Nanobody design against the human DHX32 helicase ATP-binding domain

The target is the helicase ATP-binding domain of human putative pre-mRNA-splicing factor ATP-dependent RNA helicase DHX32.

Target sequence: MENLLQNQIVIVSGDAKCGKSAQVPQWCAEYCLSIHYQHGGVICTQVHKQTVVQLALRVADEMDVNIGHEVGYVIPFENCCTNETILRYCTDDMLQREMMSNPFLGSYGVIILDDIHERSIATDVLLGLLKDVLLARPELKLIINSSPHLISKLNSYYGNVPVIEVK

Starting nanobody (VHH), numbered sequentially along the chain: EVKLVESGGGLVQPGGSLRLSCAASGFTFSTYLMGWYRQTPGKQRDLVADIDPDGSANYGDSVKGRFTISRDNTKNTVYLQMNSLKPEDTAVYYCAAQDLDYSGSTYWGQGTQVTVSS

The predicted pose of the binder on its target:
Amino acid sequence: MENLLQNQIVIVSGDAKCGKSAQVPQWCAEYCLSIHYQHGGVICTQVHKQTVVQLALRVADEMDVNIGHEVGYVIPFENCCTNETILRYCTDDMLQREMMSNPFLGSYGVIILDDIHERSIATDVLLGLLKDVLLARPELKLIINSSPHLISKLNSYYGNVPVIEVK
Amino acid sequence: EVKLVESGGGLVQPGGSLRLSCAASGFTFSTYLMGWYRQTPGKQRDLVADIDPDGSANYGDSVKGRFTISRDNTKNTVYLQMNSLKPEDTAVYYCAAQDLDYSGSTYWGQGTQVTVSS
């Protein structure tokens, strides 16, 4: 988390079978709380809708909250969020679609791109679109959960950004 | 009040065609994700097709190439053209609308029955 204080973009690298997909979004929600959601909450993307729902349910359980309250998800035609939701999970395509009405994603202070190694067309488009959003919003933080094989491509997109290896 | 009213369902023989319509009111139609889902008794609703505000469409695997979703933002209406119908397409078809803003508000119609049988 301290790299988010110093950097706008952070790449998290690690073994996919660890609990990082559940833990990193919770750490980011604590960061947003520490600044009283001054810049908004957390959105975490996944490629597959089943993974979105599974992670949202797991994290709600780990945080001891009801799904749809502090932790929720949005997938096509299914919204399990309220105005209390501070940590949202969604599919890549749903975040891209939200950008049609809100191009700068002003409701979020931290964006987490997870499952980057599964690479969808929506994920690639989203990486490009977010570059412009990050330039326009210096307060916005981006975390990319990535496999080691993608780090050089991400560095060519975003420059030399910090890489945190987690176990 | 958001209102979605489906029409165009009915009985059709295998290989036939139907065109479903969904008239929408109570929201800014041109900015919403619109879609068609279908449901058989005892099962969850399955995606048939959806269409973005800019006209980009997605289809369920079982209908790809046979069904076409379209929208007319001047009439606040979304359509589903269903060709080469099969008995497996028998279901209640529901219109859906989703706000693409932060709220993600989602609305459903009452459904229209489509029956494909000889």
């Amino acid at each position: 988390m301290e790299n988010l204080l110093q950097n706008q973009i952070v790449i998290v690298s690690g073994d996919a079978k660890c609990g990082k997909s559940a833990q990193v979004p919770q750490w980011c929600a604590e960061y947003c709380l520490s600044i009283h959601y001054q810049h908004g909450g957390v959105i975490c993307t996944q490629v597959h809708k089943q993974t979105v729902v599974q992670l949202a349910l797991r994290v709600a359980d780990e945080m001891d909250v009801n799904i749809g309250h502090e932790v929720g998800y949005v997938i096509p035609f299914e919204n399990c969020c309220t105005n209390e939701t501070i940590l949202r999970y969604c599919t890549d395509d749903m975040l891209q679609r939200e950008m049609m009405s809100n191009p700068f994603l002003g409701s979020y202070g931290v964006i987490i791109l997870d499952d980057i190694h599964e690479r969808s067309i929506a994920t690639d488009v989203l990486l490009g679109l977010l570059k412009d959003v990050l330039l326009a919003r210096p307060e916005l933080k981006l975390i990319i959960n990535s496999s080691p094989h993608l780090i050089s491509k991400l560095n060519s997109y975003y420059g030399n950004v910090p890489v945190i290896e987690v176990k | 009040e958001v209102k979605l009213v489906e029409s165009g369902g009915g009985l059709v023989q295998p290989g036939g065609s139907l065109r479903l319509s969904c008239a929408a009111s109570g929201f800014t139609f041109s900015t919403y994700l619109m879609g068609w889902y279908r449901q058989t008794p005892g099962k969850q609703r399955d995606l048939v097709a959806d269409i973005d505000p800019d006209g980009s469409a997605n289809y369920g695997d079982s209908v790809k190439g046979r069904f076409t979703i379209s929208r007319d933002n001047t009439k606040n209406t979304v359509y589903l053209q269903m060709n080469s119908l099969k008995p497996e397409d028998t279901a209640v078809y529901y219109c859906a609308a989703q706000d693409l803003d932060y709220s993600g508000s989602t609305y459903w119609g009452q459904g229209t029955q489509v029956t494909v049988s000889s």

All structures and binding effects here are model predictions, and experiments might show something different.

1. Q: What does Ser56→Asp + Ser105→Glu do to the starting nanobody? A: Predicted affinity falls sharply. Ser56 in CDR2 has no stable contact, and Ser105 in CDR3 only grazes target Asn79. With both made acidic, the nanobody cannot be placed reliably on the target, which those sparse contacts do not explain. The starting design remains the current lead.

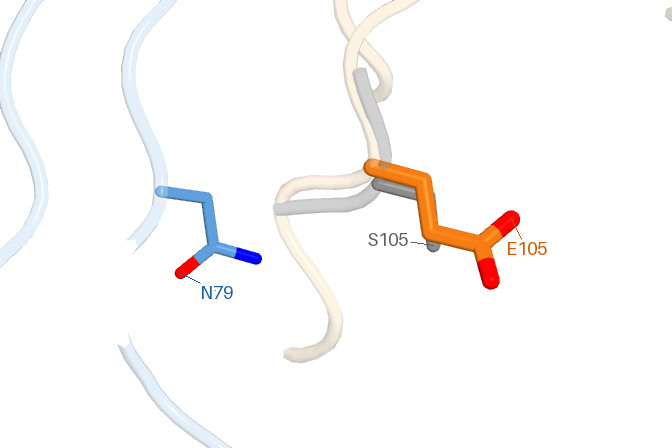
Ser105→Glu beside target Asn79, with the old side chain gray, the new one orange and the target blue. Each close-up shows one of several predicted models, with close polar atoms joined by dashes; the text follows the consensus of the predictions, so the two can differ.

2. Q: How does Asp99→Glu + Ser105→Thr in CDR3 fare? A: The predicted effect is negative, and the pair is dropped. Position 99 still has no steady partner, and position 105 still brushes target Asn79. The cost may be indirect: binder Trp108 leaves target Phe77, while binder Asp52 shifts from target Met100 to Arg97.

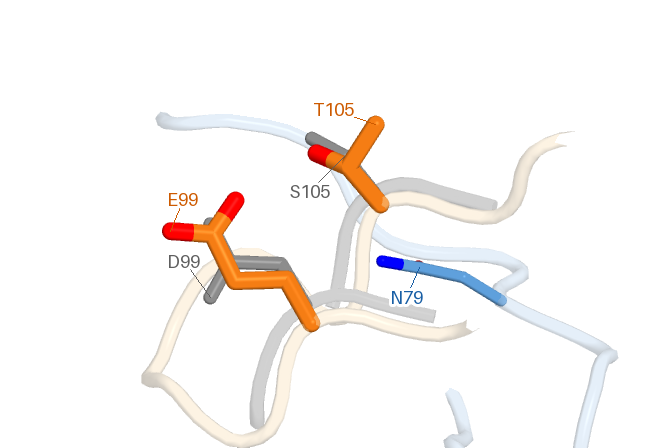
Ser105→Thr + Asp99→Glu, shown with target Asn79.

3. Q: What follows from Asp50→Tyr + Ser103→Gln? A: Predicted affinity is about the same, so neither is kept. In CDR2, Tyr50 gives up the salt bridge to target Arg97 but packs against target Pro76 as well as Phe77. In CDR3, Gln103 trades a backbone hydrogen bond to target Asn79 for contact with Asn83. Packing on target Met100 also disappears, and the gains and losses may cancel.

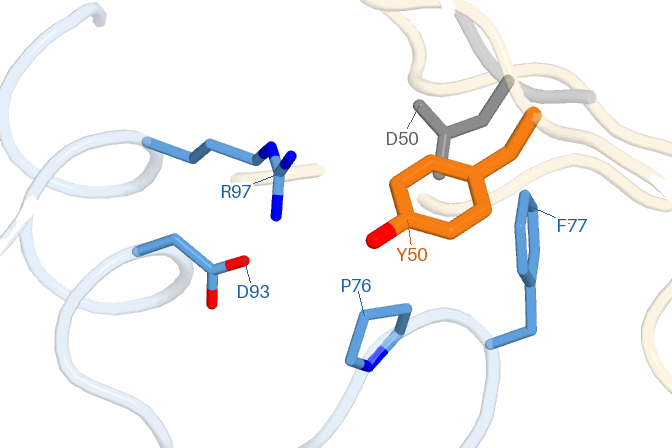
Asp50→Tyr among target Pro76, Phe77, Asp93 and Arg97.

4. Q: What is the effect of Met34→Trp + Gly35→Trp + Ala96→Ser + Leu100→Glu? A: This variant is predicted to impair binding severely and is discarded. In the current lead, CDR1 residues 34 and 35 skim target Phe77, Ala96 rests against that ring, and Leu100 lies along target Arg97. No dependable complex emerges afterward. Two tryptophans may crowd the space around Phe77, although no mutation is tested alone.

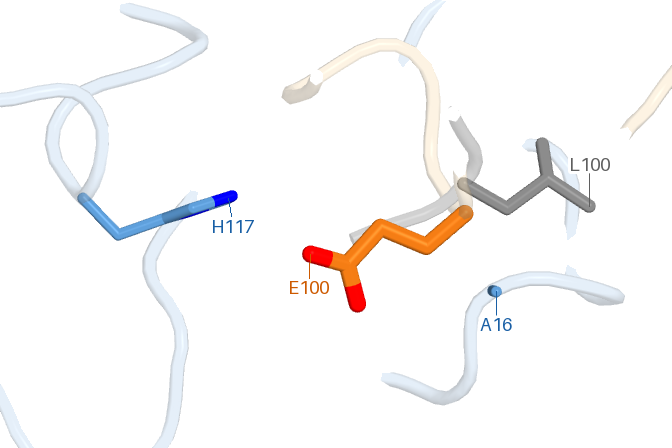
Leu100→Glu with target Ala16 and His117, the old binder laid onto the new pose.

5. Q: How does Ser103→Asn + Thr106→Val in CDR3 compare? A: Predicted affinity rises, and this variant becomes the current lead. Asn103 keeps the backbone hydrogen bond to target Asn79. Val106 retains contact with target Phe77 and adds Glu78. Replacing threonine's hydroxyl with a methyl plausibly suits the aromatic neighbor, but either mutation could contribute.

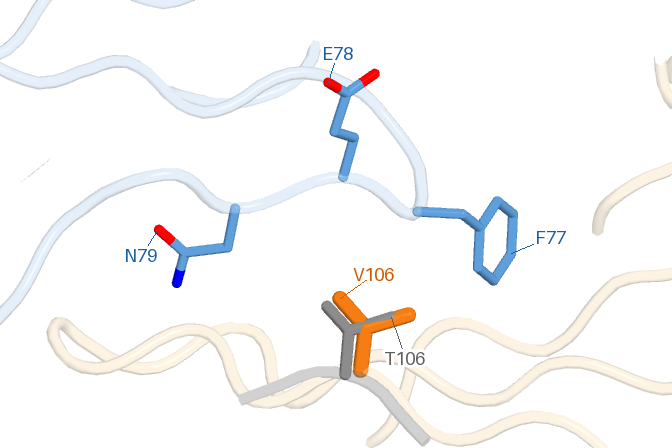
Thr106→Val beside target Phe77, Glu78 and Asn79.

6. Q: What happens with Asp54→Gly + Asp101→Glu? A: The predicted effect is neutral, and the current lead stands. Position 54 in CDR2 stays at the fringe of target Met100, while the longer Glu101 reaches a hydrogen bond with target Asn102. Binder Asn103 gains hydrogen bonds too. Possibly offsetting these, binder Asp52 loses a salt bridge to target Arg97, and binder Tyr102 loses its backbone bond to target Arg88.

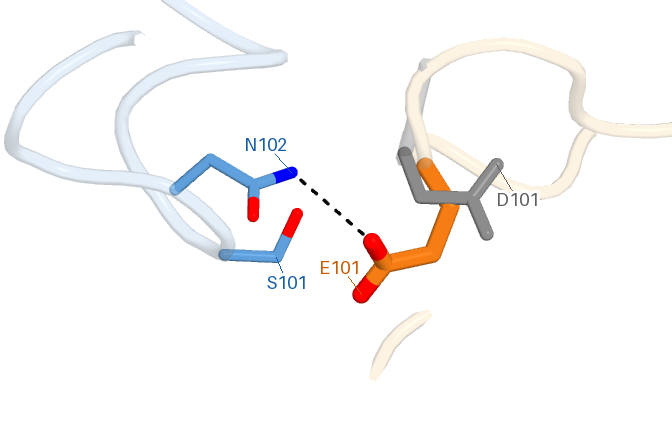
Asp101→Glu near target Ser101 and Asn102.

7. Q: What comes of Leu33→Ile + Asp52→Tyr + Leu100→His + Gly104→Thr? A: Predicted affinity falls steeply, so the variant is set aside. Binder Leu33, Asp52 and Leu100 all press against target Arg97, with Asp52 also pairing with its charge, and the Gly104 backbone bonds to target Asn79. The variant has no trustworthy binding geometry, perhaps because so much of the arginine's surroundings changes at once.

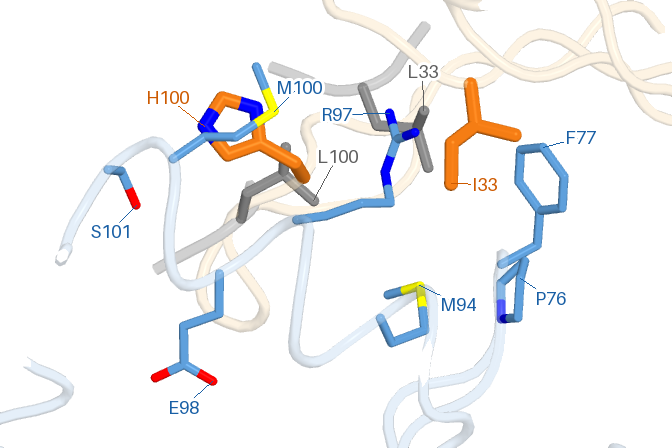
Leu100→His + Leu33→Ile around target Phe77, Met94, Arg97 and Met100.

8. Q: How does Asp54→Gly + Asp101→Lys perform? A: Predicted affinity hardly moves, and the pair is not adopted. Gly54 has no steady contact, and Lys101 only skirts target Ser101 and Asn102, as the aspartate does. Tolerance of this reversal suggests that charge at binder position 101 matters little here.

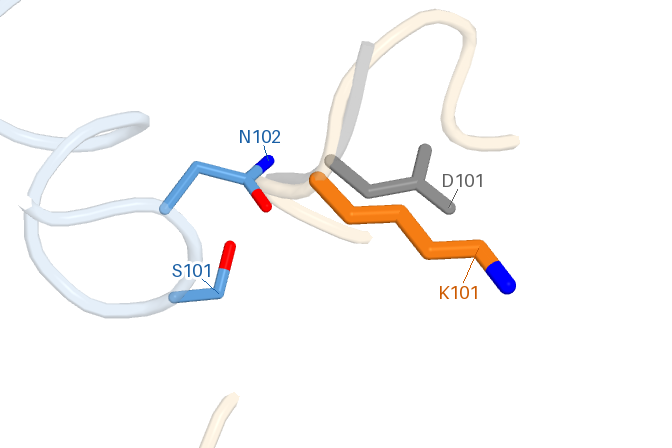
Asp101→Lys near target Ser101 and Asn102.

9. Q: What does Tyr102→Gln + Gly104→His do in CDR3? A: Predicted binding is essentially unchanged, leaving the current lead in place. Gln102 loses the ring's packing against target Arg88, Ser107 and Tyr108, but keeps the backbone bond to Arg88 and hydrogen-bonds to target Asn102 and Ser107. His104 exchanges a backbone bond to target Asn79 for packing on Val74 and Asn79 and a hydrogen bond to Glu98. This largely polar patch seems to accept alternative partners.

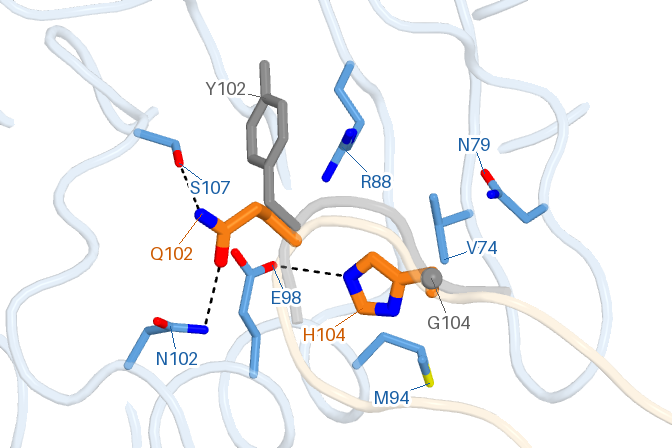
Tyr102→Gln + Gly104→His with target Val74, Asn79, Arg88, Glu98, Asn102 and Ser107.

10. Q: What results from Met34→Phe + Gly35→Trp + Asp52→Glu + Leu100→Asn? A: The predicted effect is strongly negative, and nothing is retained. Large rings again replace residues bordering target Phe77, while two partners of target Arg97 change length or polarity. Crowding and lost hydrophobic packing are plausible causes, but the modelled complex is too uncertain to tell.

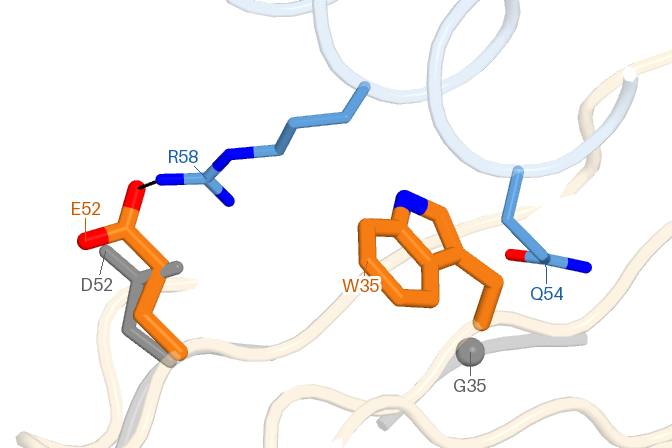
Asp52→Glu + Gly35→Trp with target Gln54 and Arg58, the old binder laid onto the new pose.

11. Q: How does Pro53→Tyr + Leu100→Arg fare? A: It is predicted to impair binding greatly and is rejected. Pro53 in CDR2 sits against target Met100, and Leu100 against target Arg97. The variant finds no convincing placement. Arginine beside arginine may be repulsive, and losing proline may reshape CDR2.

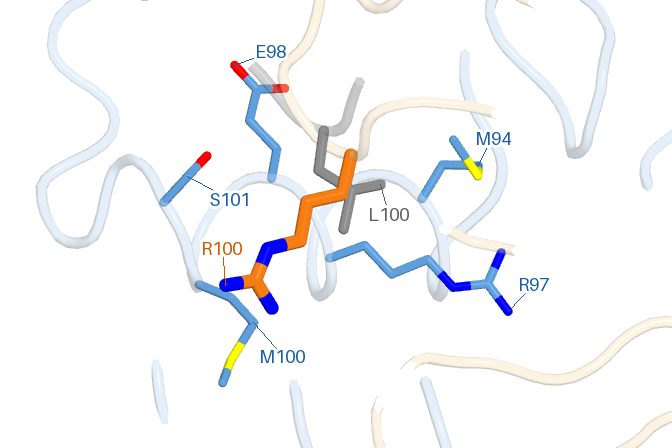
Leu100→Arg among target Met94, Arg97, Glu98, Met100 and Ser101.

12. Q: What is the effect of Asp54→Gly + Tyr102→Pro? A: The pair is predicted to improve binding and joins the current lead. Pro102 replaces tyrosine's contacts around target Arg88 with packing on target Glu98 and a backbone hydrogen bond to Asn79. Binder Asn103 now engages target Thr82 and Arg88. Gly54 barely meets target Met100 and also appears in two neutral variants, so proline's restraint of CDR3 is the likelier, though unproven, explanation.

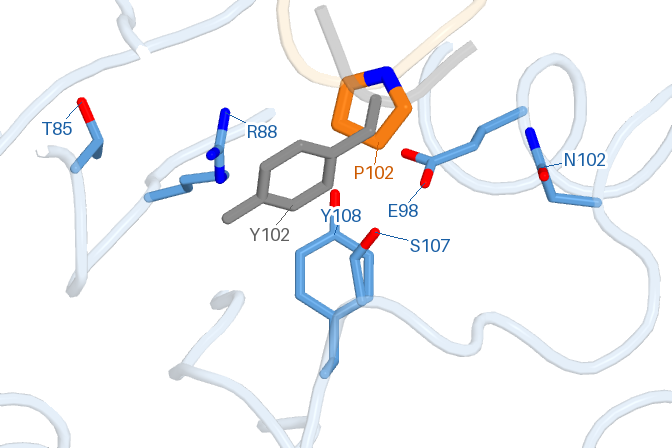
Tyr102→Pro with target Arg88, Glu98, Ser107 and Tyr108.

13. Q: What happens with Pro102→Tyr + Val106→Thr? A: Predicted affinity falls, so proline and valine stay. Tyr102 returns to target Arg88, Ser107 and Tyr108 but lacks proline's contacts with Asn79 and Glu98. Thr106 loses target Glu78, and binder Asn103 slips off target Thr82. Loop shape may count for more here than the ring's packing.

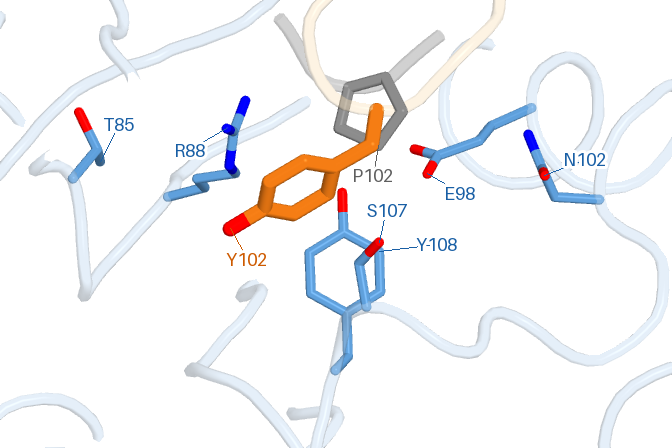
Pro102→Tyr with target Arg88, Glu98, Ser107 and Tyr108.

14. Q: How does Asp101→Gly + Val106→Thr compare? A: Predicted affinity holds roughly level, and the current lead is unchanged. Gly101 loses the hydrogen bond that Asp101 now makes to target Asn102. Thr106 gives up target Glu78 but bonds to the backbone of Phe77. Threonine's acceptability here suggests that the preceding loss owes more to removing proline.

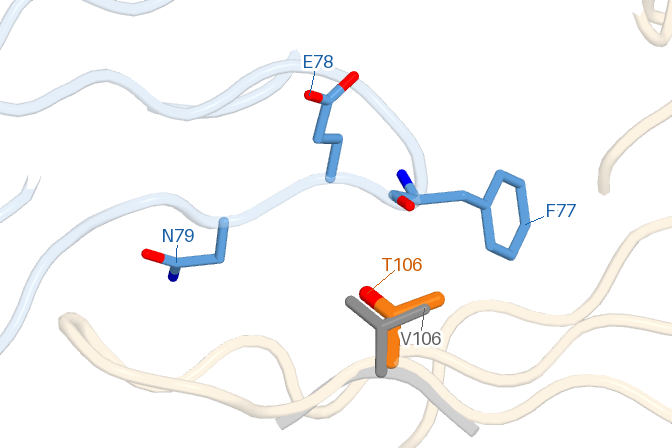
Val106→Thr beside target Phe77, Glu78 and Asn79.

15. Q: What follows from Asp52→Met + Ala96→Tyr + Asp101→Leu + Asn103→Leu? A: Predicted affinity falls a long way, and the variant is dropped with no reliable complex to inspect. Leucine side chains cannot reproduce the hydrogen bonds from binder positions 101 and 103 to target Asn102 and Arg88. Tyr96 may also be too large beside target Phe77, while Met52 alters a partner of target Met100.

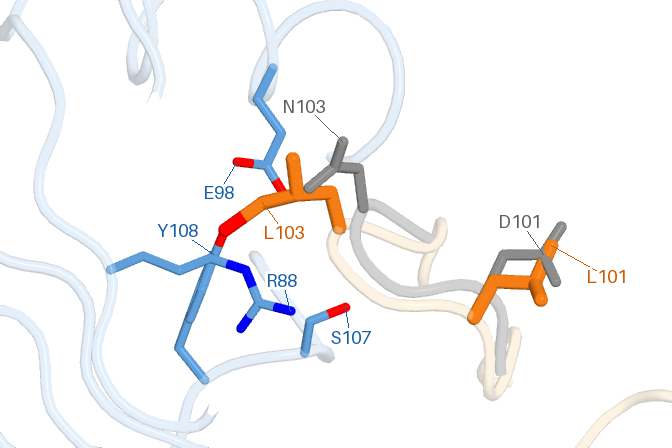
Asn103→Leu + Asp101→Leu with target Arg88, Glu98, Ser107 and Tyr108, the old binder laid onto the new pose.

16. Q: What does Leu33→Met + Ala97→Trp + Gln98→Tyr + Gly104→Ser do? A: A large negative effect is predicted, so none is kept. Binder Gln98 hydrogen-bonds to the target backbone at Ile75 and Phe77, with binder Leu33 against Phe77 and Ala97 at its edge. Tyrosine probably cannot reproduce the amide's bonds, but four mutations and an unresolved binding geometry leave the cause open.

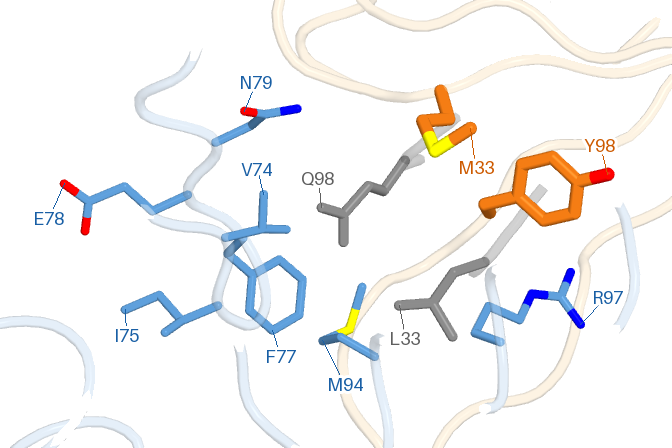
Gln98→Tyr + Leu33→Met with target Ile75, Phe77, Asn79 and Arg97.

17. Q: What comes of Ser56→Ile + Ala57→Thr + Asp99→Glu + Asp101→Glu? A: The predicted effect is positive, and all four enter the current lead. Positions 56, 57 and 99 have no lasting target contact before or after, and Glu101 preserves the hydrogen bond to target Asn102. New bonds link the binder's Leu100 backbone to target Ser101, and binder Asn103 to the backbone of target Thr82. CDR3 may settle differently, though the mutated residues' own contacts do not explain the gain.

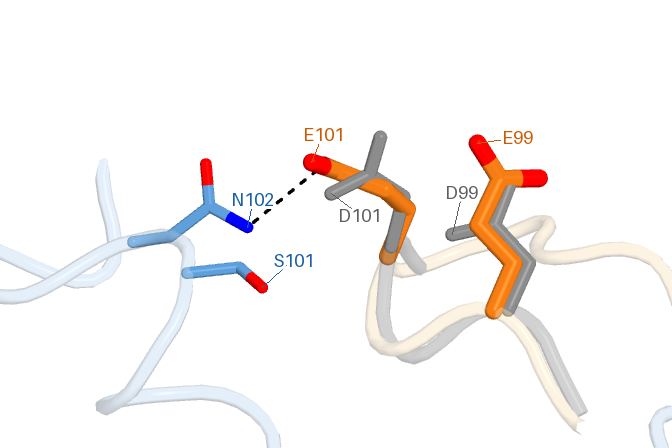
Asp101→Glu + Asp99→Glu with target Ser101 and Asn102.

18. Q: How does Leu33→Trp + Ala96→Phe + Glu101→His + Asn103→Phe perform? A: This set is predicted to impair binding heavily and is discarded. No well-defined complex is found. Larger rings at binder positions 33 and 96 could fill the space that target Phe77 needs, and Phe103 lacks the amide for bonding to target Arg88. His101 also replaces the partner of target Asn102.

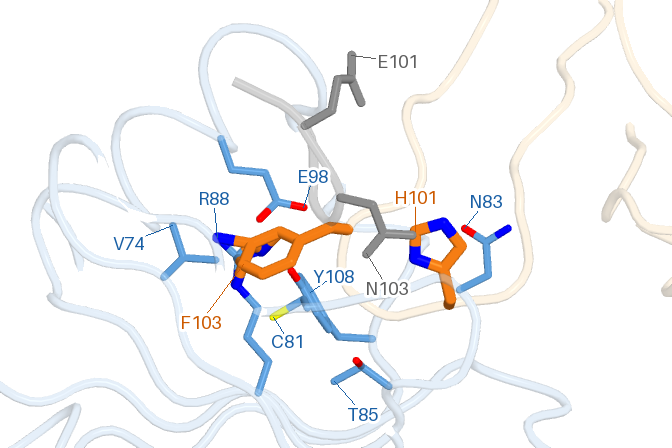
Asn103→Phe + Glu101→His with target Asn83, Arg88, Glu98 and Tyr108.

19. Q: What results from Leu33→Tyr + Glu101→Gly? A: Predicted affinity falls, and the current lead stands. Tyr33 extends its packing to target Pro76 and Met94, but the salt bridge to target Arg97 passes from binder Asp50 to Asp52. Gly101 loses target Asn102, and binder Leu100 loses its bond to target Ser101. Since Gly101 is tolerated in variant 14, the bulkier residue 33 may be responsible, although the background differs.

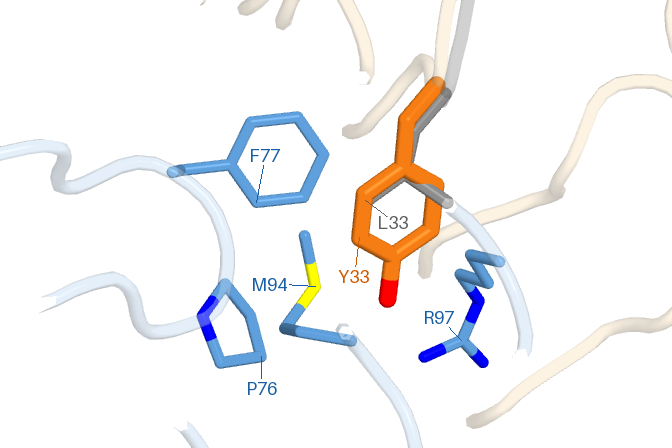
Leu33→Tyr among target Pro76, Phe77, Met94 and Arg97.

The best design overall is variant 17, with predicted affinity far above that of the start. It carries Asp54→Gly + Ser56→Ile + Ala57→Thr + Asp99→Glu + Asp101→Glu + Tyr102→Pro + Ser103→Asn + Thr106→Val, and its interface is modelled with confidence.

Final sequence: EVKLVESGGGLVQPGGSLRLSCAASGFTFSTYLMGWYRQTPGKQRDLVADIDPGGITNYGDSVKGRFTISRDNTKNTVYLQMNSLKPEDTAVYYCAAQELEPNGSVYWGQGTQVTVSS

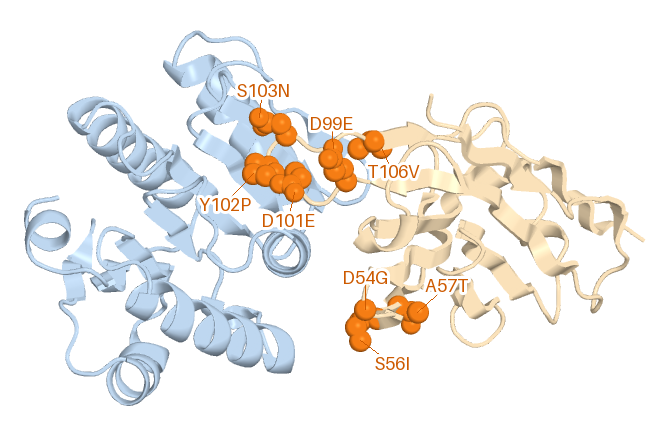
The whole final complex, with the target pale blue, the binder pale orange and side chains that differ from the start as orange spheres.

The predictions favor a binder that surrounds target Phe77 with Leu33, Tyr37, a small Ala96, Val106 and Trp108, while Gln98 hydrogen-bonds to the nearby target backbone. Target Arg97 is met by the aliphatic Leu33 and Leu100 and the acidic Asp50, although one neutral variant carries Tyr50. Binder Asp52 and Pro53 cover target Met100.

Along CDR3, the predictions favor proline at 102, which in the final complex makes backbone bonds to target Asn79 and Arg88 and lies against Glu98, Ser107 and Tyr108. They also favor a polar residue at binder position 103, where asparagine reaches target Thr82 and Arg88. Binder position 101 is more permissive, with glutamate offering a bond to target Asn102.

The changes to avoid are bulky rings at binder positions 33 to 35 and 96 to 98, polar or charged replacements for Leu100, hydrophobic residues at 103, and the tested substitutions of Asp52 and Ser105. Each warning is inferred from combined mutations, so no single one is established as the cause of a predicted loss.